Designing a minibinder against Gallaecimonas isopentenyldiphosphate isomerase

A tyrosine just before the end of the chain marks one edge of the site on the target, isopentenyldiphosphate isomerase from Gallaecimonas. A 78-residue minibinder lays two helices across this edge and a neighboring leucine-bearing strand. All structures and binding effects described here are computed predictions, not laboratory measurements.

Target sequence: MHEEWMVEVDDRDQPLGRVLRSTFPFGEKIHRTTFIFVLSDDNQLCVQTRATSKGYCPGLRDLAAGGVVDWQESYLSCAQRELAEELGLEGKLTLLGKFLHKSQGNYSFGVAYGCRHNGPVNPQDDEVTSFEWLALDELLQSPGPAFTPDSLDAFHRFKGFLPYL

Starting binder sequence: MIIEEIRKEYNKIAEVAYKILDENSDNFEAIKVLAMALAGLNKLHRDVDKGKYSDEEAKKILKKILDDPDVKKVMKKY

Modelled complex:
């Protein structure tokens, strides 16, 4: 479920106002995002493949669930909503950290969380076309190709925390 | 019980971290300090659940995490 309205922020993460998503100049102005790394007890990371219909990085893989923070939404409530929408999960979210990301078409503050989960996931919308569980040990050595720049950025920043979830 | 003490301390730190995030300020270092403490508490909780530590050993590890000067500084400020 993609929200009609977003929050634009300045370079100190202070809100500047609400902006309609369809008009937001991604990569030029700063928005807010969340990332939820979902890890099984045997240290398999849930990796999702983006729908080819997505505007940002269609068909690429995300190392974390997540998305754009809506206007009047906190980082935490966004992370909980995105976890439920993308993977059909409710769970304890552990804060990993905050960072500023900039890449082609993406300029955003990100807040990263971790979540332990065993068993299947149940996507509740069509934004994720597939998912797979990949060994964290292998990803720590090399994630491989076709990951979104922002989820990869988050992964490299917070990968040291993931075994301790 | 030590498990409940670990949970209580985790919740105190998490509450402060969420408050810092809501302040909408440049707070990267404070968040980093608290996230490391929360990770340590999660690991301790899991290790105690697995029977790795006696209650006294777990209390010593808990105290070391809470007595970190950077953690104390952030918790006092916020």
């Amino acid at each position: 479920m993609h929200e009609e309205w977003m929050v634009e922020v300045d370079d100190r993460d202070q809100p500047l106002g609400r902006v309609l998503r369809s008009t937001f100049p991604f990569g030029e102005k700063i928005h807010r995002t969340t990332f939820i790394f979902v890890l099984s007890d045997d240290n398999q990371l849930c990796v999702q493949t983006r729908a080819t219909s997505k505007g940002y990085c269609p068909g690429l893989r995300d190392l974390a669930a997540g998305g754009v923070v809506d206007w009047q939404e906190s980082y935490l409530s966004c992370a909980q909503r995105e976890l439920a929408e993308e993977l059909g999960l409710e769970g304890k979210l552990t804060l990993l950290g905050k960072f500023l990301h900039k890449s082609q078409g993406n300029y955003s503050f990100g807040v990263a969380y971790g979540c332990r989960h065993n068993g299947p996931v149940n996507p509740q919308d069509d934004e994720v076309t597939s998912f797979e569980w990949l060994a964290l040990d292998e990803l720590l050595q090399s994630p491989g190709p076709a990951f979104t720049p922002d989820s990869l950025d988050a992964f490299h920043r917070f990968k040291g925390f993931l075994p301790y979830l | 019980m030590i498990i409940e003490e670990i949970r209580k301390e985790y919740n105190k730190i998490a509450e402060v971290a969420y408050k810092i995030l809501d302040e909408n300020s440049d707070n990267f270092e404070a968040i980093k300090v608290l996230a490391m403490a929360l990770a340590g508490l999660n690991k301790l909780h899991r290790d105690v659940d697995k029977g790795k530590y006696s209650d006294e050993e777990a209390k010593k590890i808990l105290k070391k995490i809470l007595d970190d000067p950077d953690v104390k500084k952030v918790m006092k400020k916020y």

Each round changes the binder and is judged against the baseline, the best design so far.

Round 1. Q: Lys43, in the binder's second helix, rests against the target's Tyr164. Is it true that K43A would impair recognition of the target?
A: True, predicted recognition is severely impaired, and no reliable binding pose emerges. Alanine probably lacks the reach to cover the aromatic ring as lysine's long side chain does.

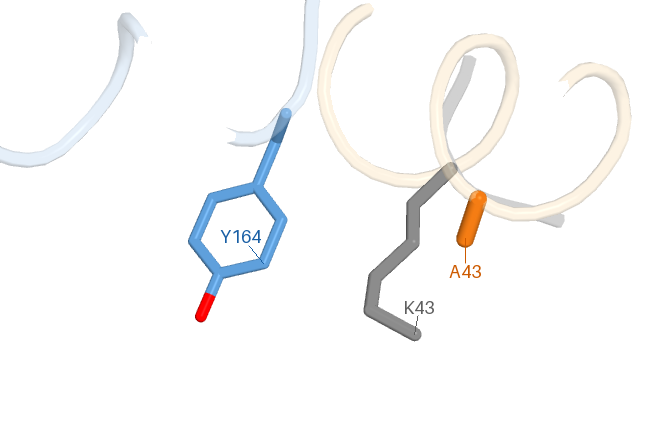
K43A overlaid on the baseline pose near target Tyr164, with the old side chain gray, the new one orange and the target blue. In every panel, a dashed line is a polar contact in that particular model; the text counts only contacts that most of the models share.

Round 2. Q: In the binder's second helix, Ala35 sits against target Leu96, and Leu38 grazes target Leu95. Will A35K+L38Y let the binder engage the target more strongly?
A: No, much less strongly, according to the prediction, which cannot place the binder with confidence. Larger side chains may crowd the target's strand, though this round cannot apportion the blame.

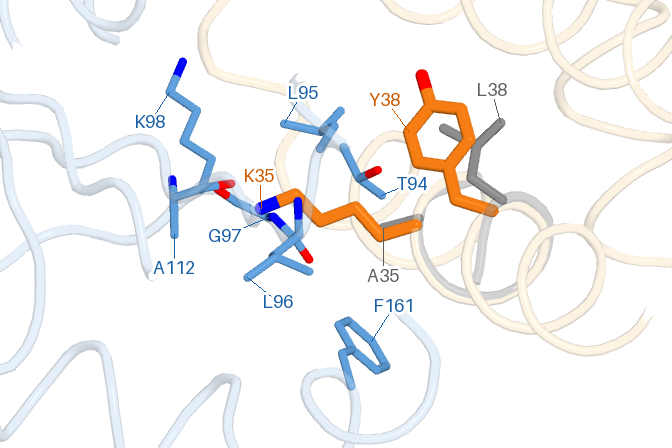
A35K+L38Y overlaid on the baseline pose, with target Leu95, Leu96 and Phe161.

Round 3. Q: The binder's loop residue Asn24 touches target Pro15 and hydrogen-bonds to target Arg32. Its second-helix Arg46 bonds to the backbone of target Leu165, close to the like charge of target Arg116. Is binding increased, decreased or unchanged by N24S+R46Q?
A: Essentially unchanged in the prediction, so the baseline stays. Ser24 only brushes target Lys98, binder Ser25 meets target Gln14, and Gln46 keeps the backbone bond. Neither the Arg32 bond nor the charge at 46 seems essential, although the two changes could offset each other.

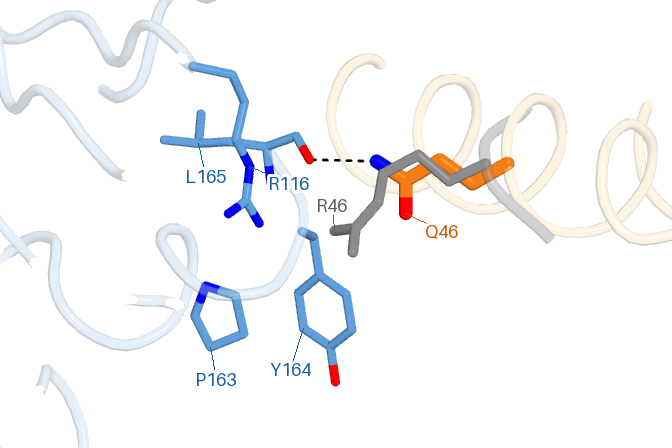
R46Q with target Arg116, Tyr164 and Leu165.

Round 4. Q: After N24M, which replaces the loop asparagine touching target Pro15 and Arg32, how well does this binder bind?
A: About as well as before, by prediction, and the change is not kept. Met24 finds no lasting partner, but binder Leu21 reaches target Lys98 and binder Ser25 bonds to the backbone of target Asp13. These gains may make up for the lost contacts.

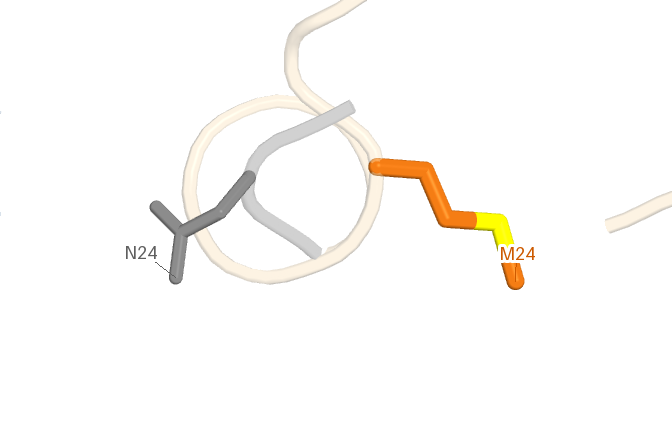
N24M with the old binder overlaid on the new pose and no target residue near enough to draw.

Round 5. Q: Asn42, in the binder's second helix, lightly contacts target Thr94, Tyr164 and Leu165. Is binding impaired by N42D?
A: Yes, predicted binding is badly impaired, with no dependable pose. Aspartate is nearly the same size as asparagine, so the likely cause is its negative charge or the loss of the amide's hydrogen-bond donor.

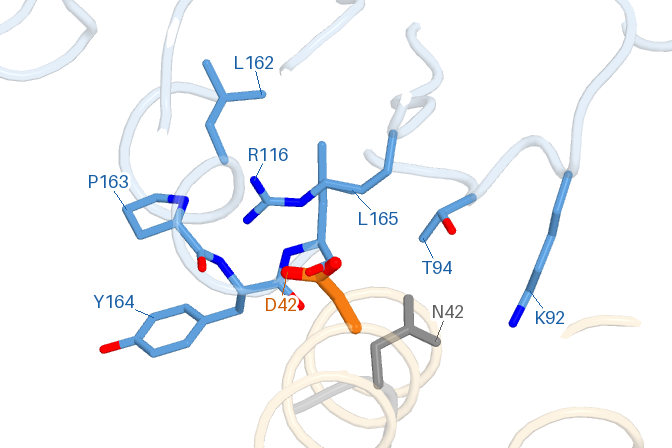
N42D overlaid on the baseline pose, with target Thr94, Tyr164 and Leu165.

Round 6. Q: K43R exchanges the binder lysine lying on target Tyr164 for another positive residue. Is it true that this would impair recognition?
A: True, modelled recognition falls sharply, and the binder's placement becomes uncertain. Since alanine also fares poorly, lysine's slender, flexible shape may matter more than charge alone.

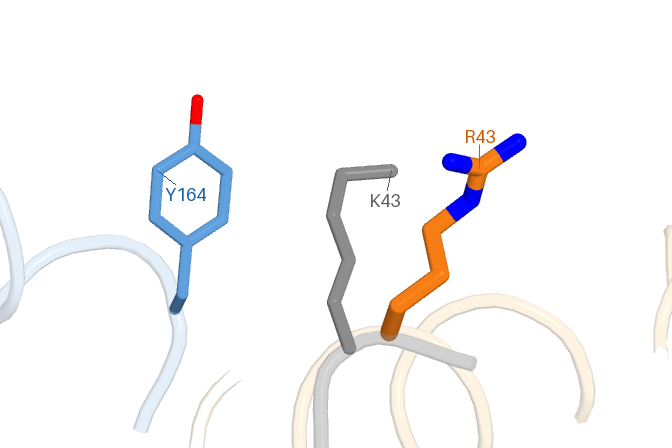
K43R overlaid on the baseline pose beside target Tyr164.

Round 7. Q: Binder Ala35 touches target Leu96, while binder Asn42 skims target Thr94, Tyr164 and Leu165. Will A35I+N42K let the binder engage more strongly?
A: No, it is expected to engage far less strongly, and no convincing complex forms. Branched isoleucine may be too bulky, or lysine may be repelled by target Arg116, but the effects are not separated.

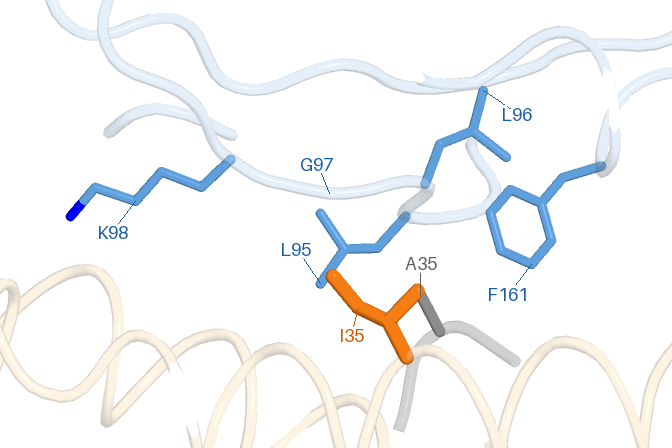
A35I with target Leu96, Gly97 and Phe161.

Round 8. Q: Leu21, in the binder's first helix, nestles against target Leu95 and Val111. Does L21Q leave binding increased, decreased or unchanged?
A: Roughly unchanged, as computed, so leucine stays. Gln21 touches target Tyr75, hydrogen-bonds to target Tyr113 and uses its backbone to bond with target Lys98. Binder Tyr18 gains contacts, while binder Asn24 loses its hold on target Pro15 and Arg32. The gains and losses appear to balance.

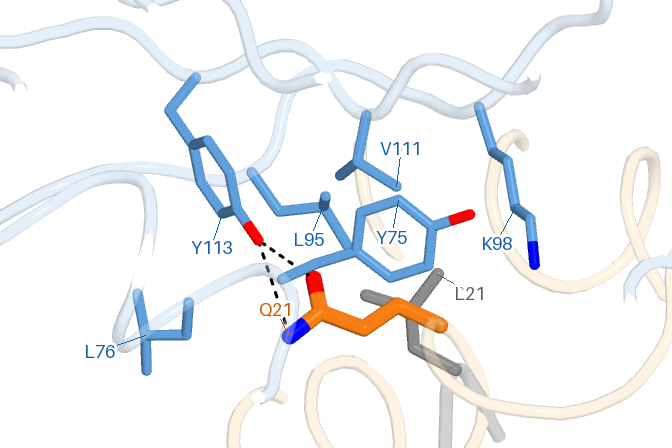
L21Q with target Tyr75, Leu95, Lys98, Val111 and Tyr113.

Round 9. Q: After A35K alone, replacing the alanine against target Leu96, how well does this binder bind?
A: Much less well than before, the prediction says, with no trustworthy pose. This change is enough to cause a loss like that in round 2, leaving the effect of L38Y unknown. A long, charged side chain probably cannot fit this close, nonpolar contact.

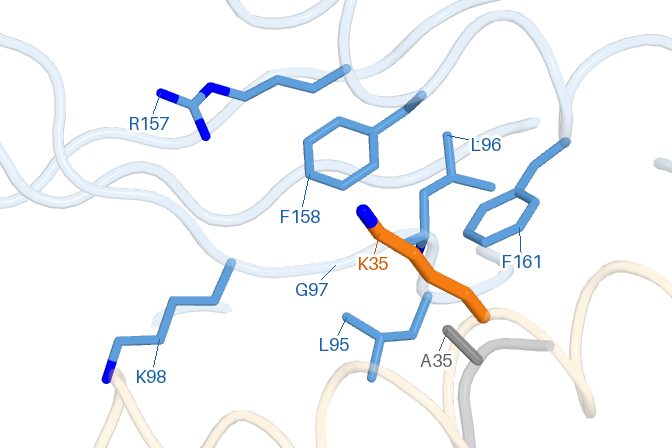
A35K overlaid on the baseline pose, with target Leu96, Phe158 and Phe161.

Round 10. Q: In the binder's second helix, Met36 leans on target Phe161, and Arg46 bonds to the backbone of target Leu165. Is binding impaired by M36R+R46L?
A: Yes, computed binding is greatly impaired, and the binder has no clear position. Arginine brings charge to a hydrophobic contact, and leucine's side chain cannot hydrogen-bond. Either or both could be responsible.

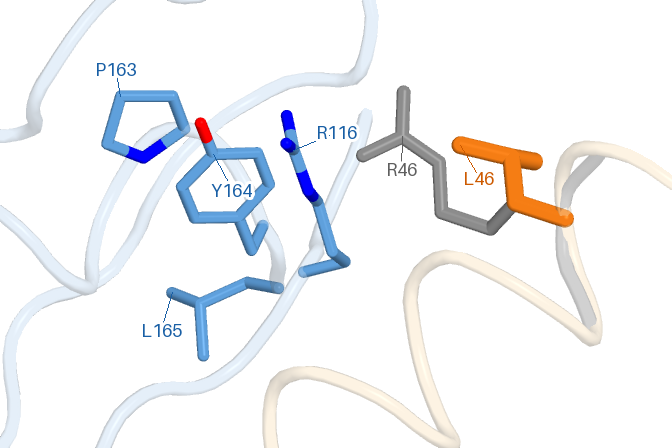
R46L overlaid on the baseline pose, with target Arg116, Tyr164 and Leu165.

Round 11. Q: N42Y puts an aromatic ring where the binder's asparagine brushes target Thr94, Tyr164 and Leu165. Is it true that this would impair recognition?
A: True, predicted recognition is far poorer, again without a reliable pose. The ring may be too large. Taken with N42D, this suggests that even a light contact can require a small, neutral, polar residue.

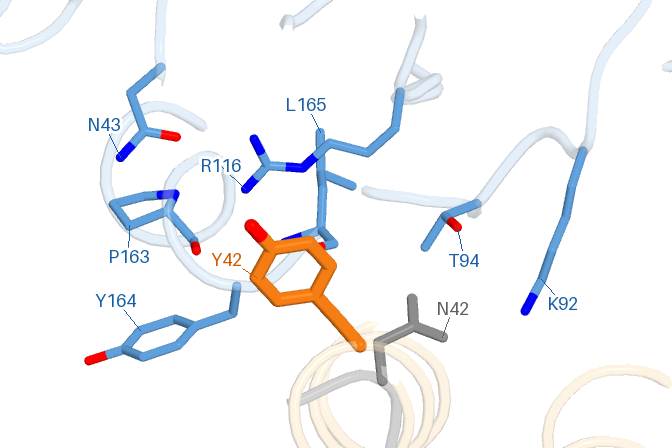
N42Y overlaid on the baseline pose, with target Thr94, Arg116, Tyr164 and Leu165.

Round 12. Q: In the binder's loop, Asn24 contacts target Pro15 and Arg32, and Ser25 grazes target Arg12 and Lys98. Will N24D+S25G let the binder engage more strongly?
A: Yes, more strongly in the prediction, and both changes enter the baseline. Asp24 has no steady partner, but the backbones of binder Gly25 and Leu21 now hydrogen-bond to target Lys98. Binder Arg46 adds a bond to the backbone of target Tyr164. Glycine's flexibility may let the loop settle around the lysine, although neither change is tested alone.

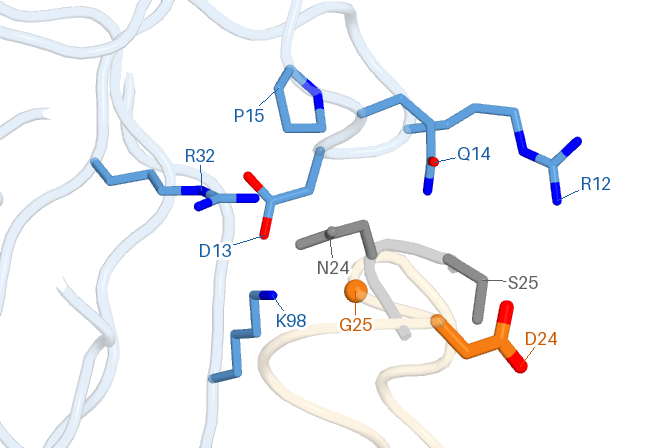
N24D+S25G with target Arg12, Pro15, Arg32 and Lys98.

Round 13. Q: In the binder's second helix, Phe28 lies against target Lys98, Phe99 and Phe109, while Arg46 touches target Tyr164 and Leu165 and bonds to their backbones. Is binding increased, decreased or unchanged by F28D+R46V?
A: Decreased, by a wide predicted margin, so the pair is dropped. Asp28 forms a salt bridge with target Lys98, but Val46 scarcely reaches Tyr164. The pose shifts, separating binder Tyr10 from target Lys92 and binder Leu21 from Lys98. Losing the bonds at 46 may loosen the helix, but this round alone cannot single out either change.

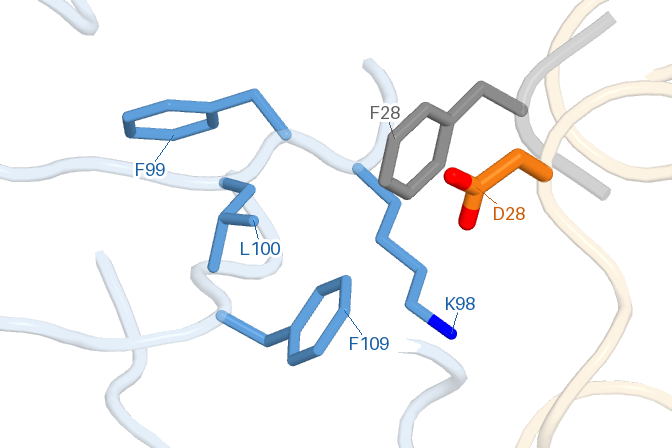
F28D with target Lys98, Phe99, Leu100 and Phe109.

Round 14. Q: Binder Leu21 now touches target Leu95, Lys98 and Val111, and its backbone bonds to that lysine. After L21V, how well does this binder bind?
A: Better than before, as modelled, and L21V joins the baseline. Val21 keeps the Leu95 and Val111 contacts and the backbone bond, and adds target Tyr75. Binder Tyr10 gains a hydrogen bond to target Thr94. A shorter hydrophobic side chain may seat the first helix more snugly.

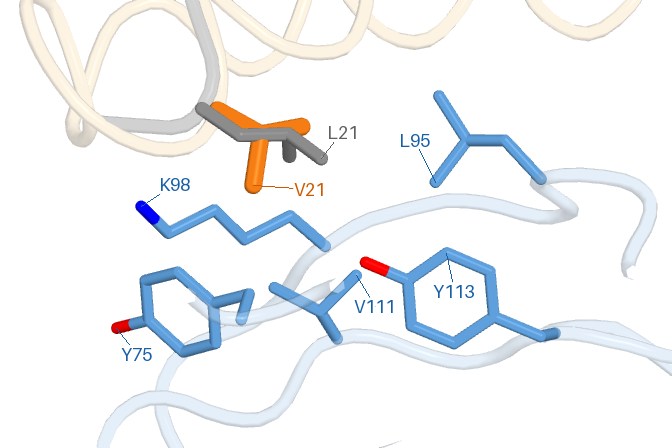
L21V with target Tyr75, Leu95, Lys98 and Val111.

Round 15. Q: Is binding impaired by F28D alone, which removes the binder ring earlier seen against target Lys98, Phe99 and Phe109?
A: Not at all; predicted binding is enhanced, and the change is kept. Asp28 makes no persistent target contact. Binder Ala17, Ala35 and Leu38 gain contacts with target Leu95, Phe161 and Thr94, respectively, while binder Asp26 leaves target Arg12 and binder Arg46 loses its bond to target Leu165. Removing the ring may let the helices settle closer. This points toward R46V as the trouble in round 13, though that baseline also lacks L21V.

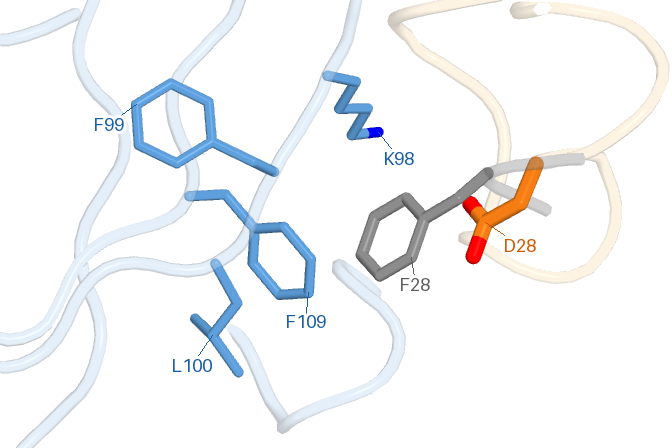
F28D with target Lys98, Phe99, Leu100 and Phe109.

The best design overall carries L21V+N24D+S25G+F28D. It is predicted to bind far better than the start, with a confidently modelled interface.

Final binder sequence: MIIEEIRKEYNKIAEVAYKIVDEDGDNDEAIKVLAMALAGLNKLHRDVDKGKYSDEEAKKILKKILDDPDVKKVMKKY

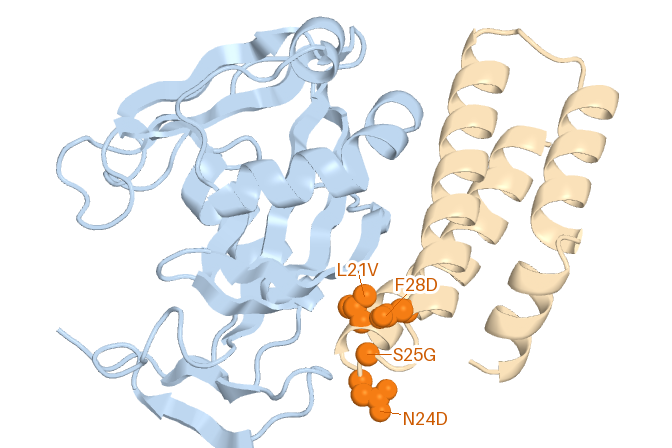
The whole final complex, with the target pale blue, the binder pale orange and side chains that differ from the start as orange spheres.

On the binder's first helix, the predictions favor a compact hydrophobic residue at 21, facing target Tyr75, Leu95 and Val111. Binder Tyr10, Ala17, Tyr18 and Asp22 add packing or hydrogen bonds, though none is varied here. Around the loop, they favor Asp24 together with Gly25, and aspartate over phenylalanine at 28, apparently for the fit these allow elsewhere, including the backbone bond from position 21 to target Lys98.

Along the rest of the second helix, the predictions favor small Ala35 against target Leu96 and Phe161, neutral Asn42 bonding to target Thr94, and Lys43 lying on target Tyr164. Evidence from paired changes also supports nonpolar Met36 and a polar side chain at 46, where arginine ends up in a salt bridge with target Asp41. The changes to avoid are lysine and probably other bulky residues at 35, aspartate or tyrosine at 42, alanine or arginine at 43 and, less certainly, hydrophobic residues at 46.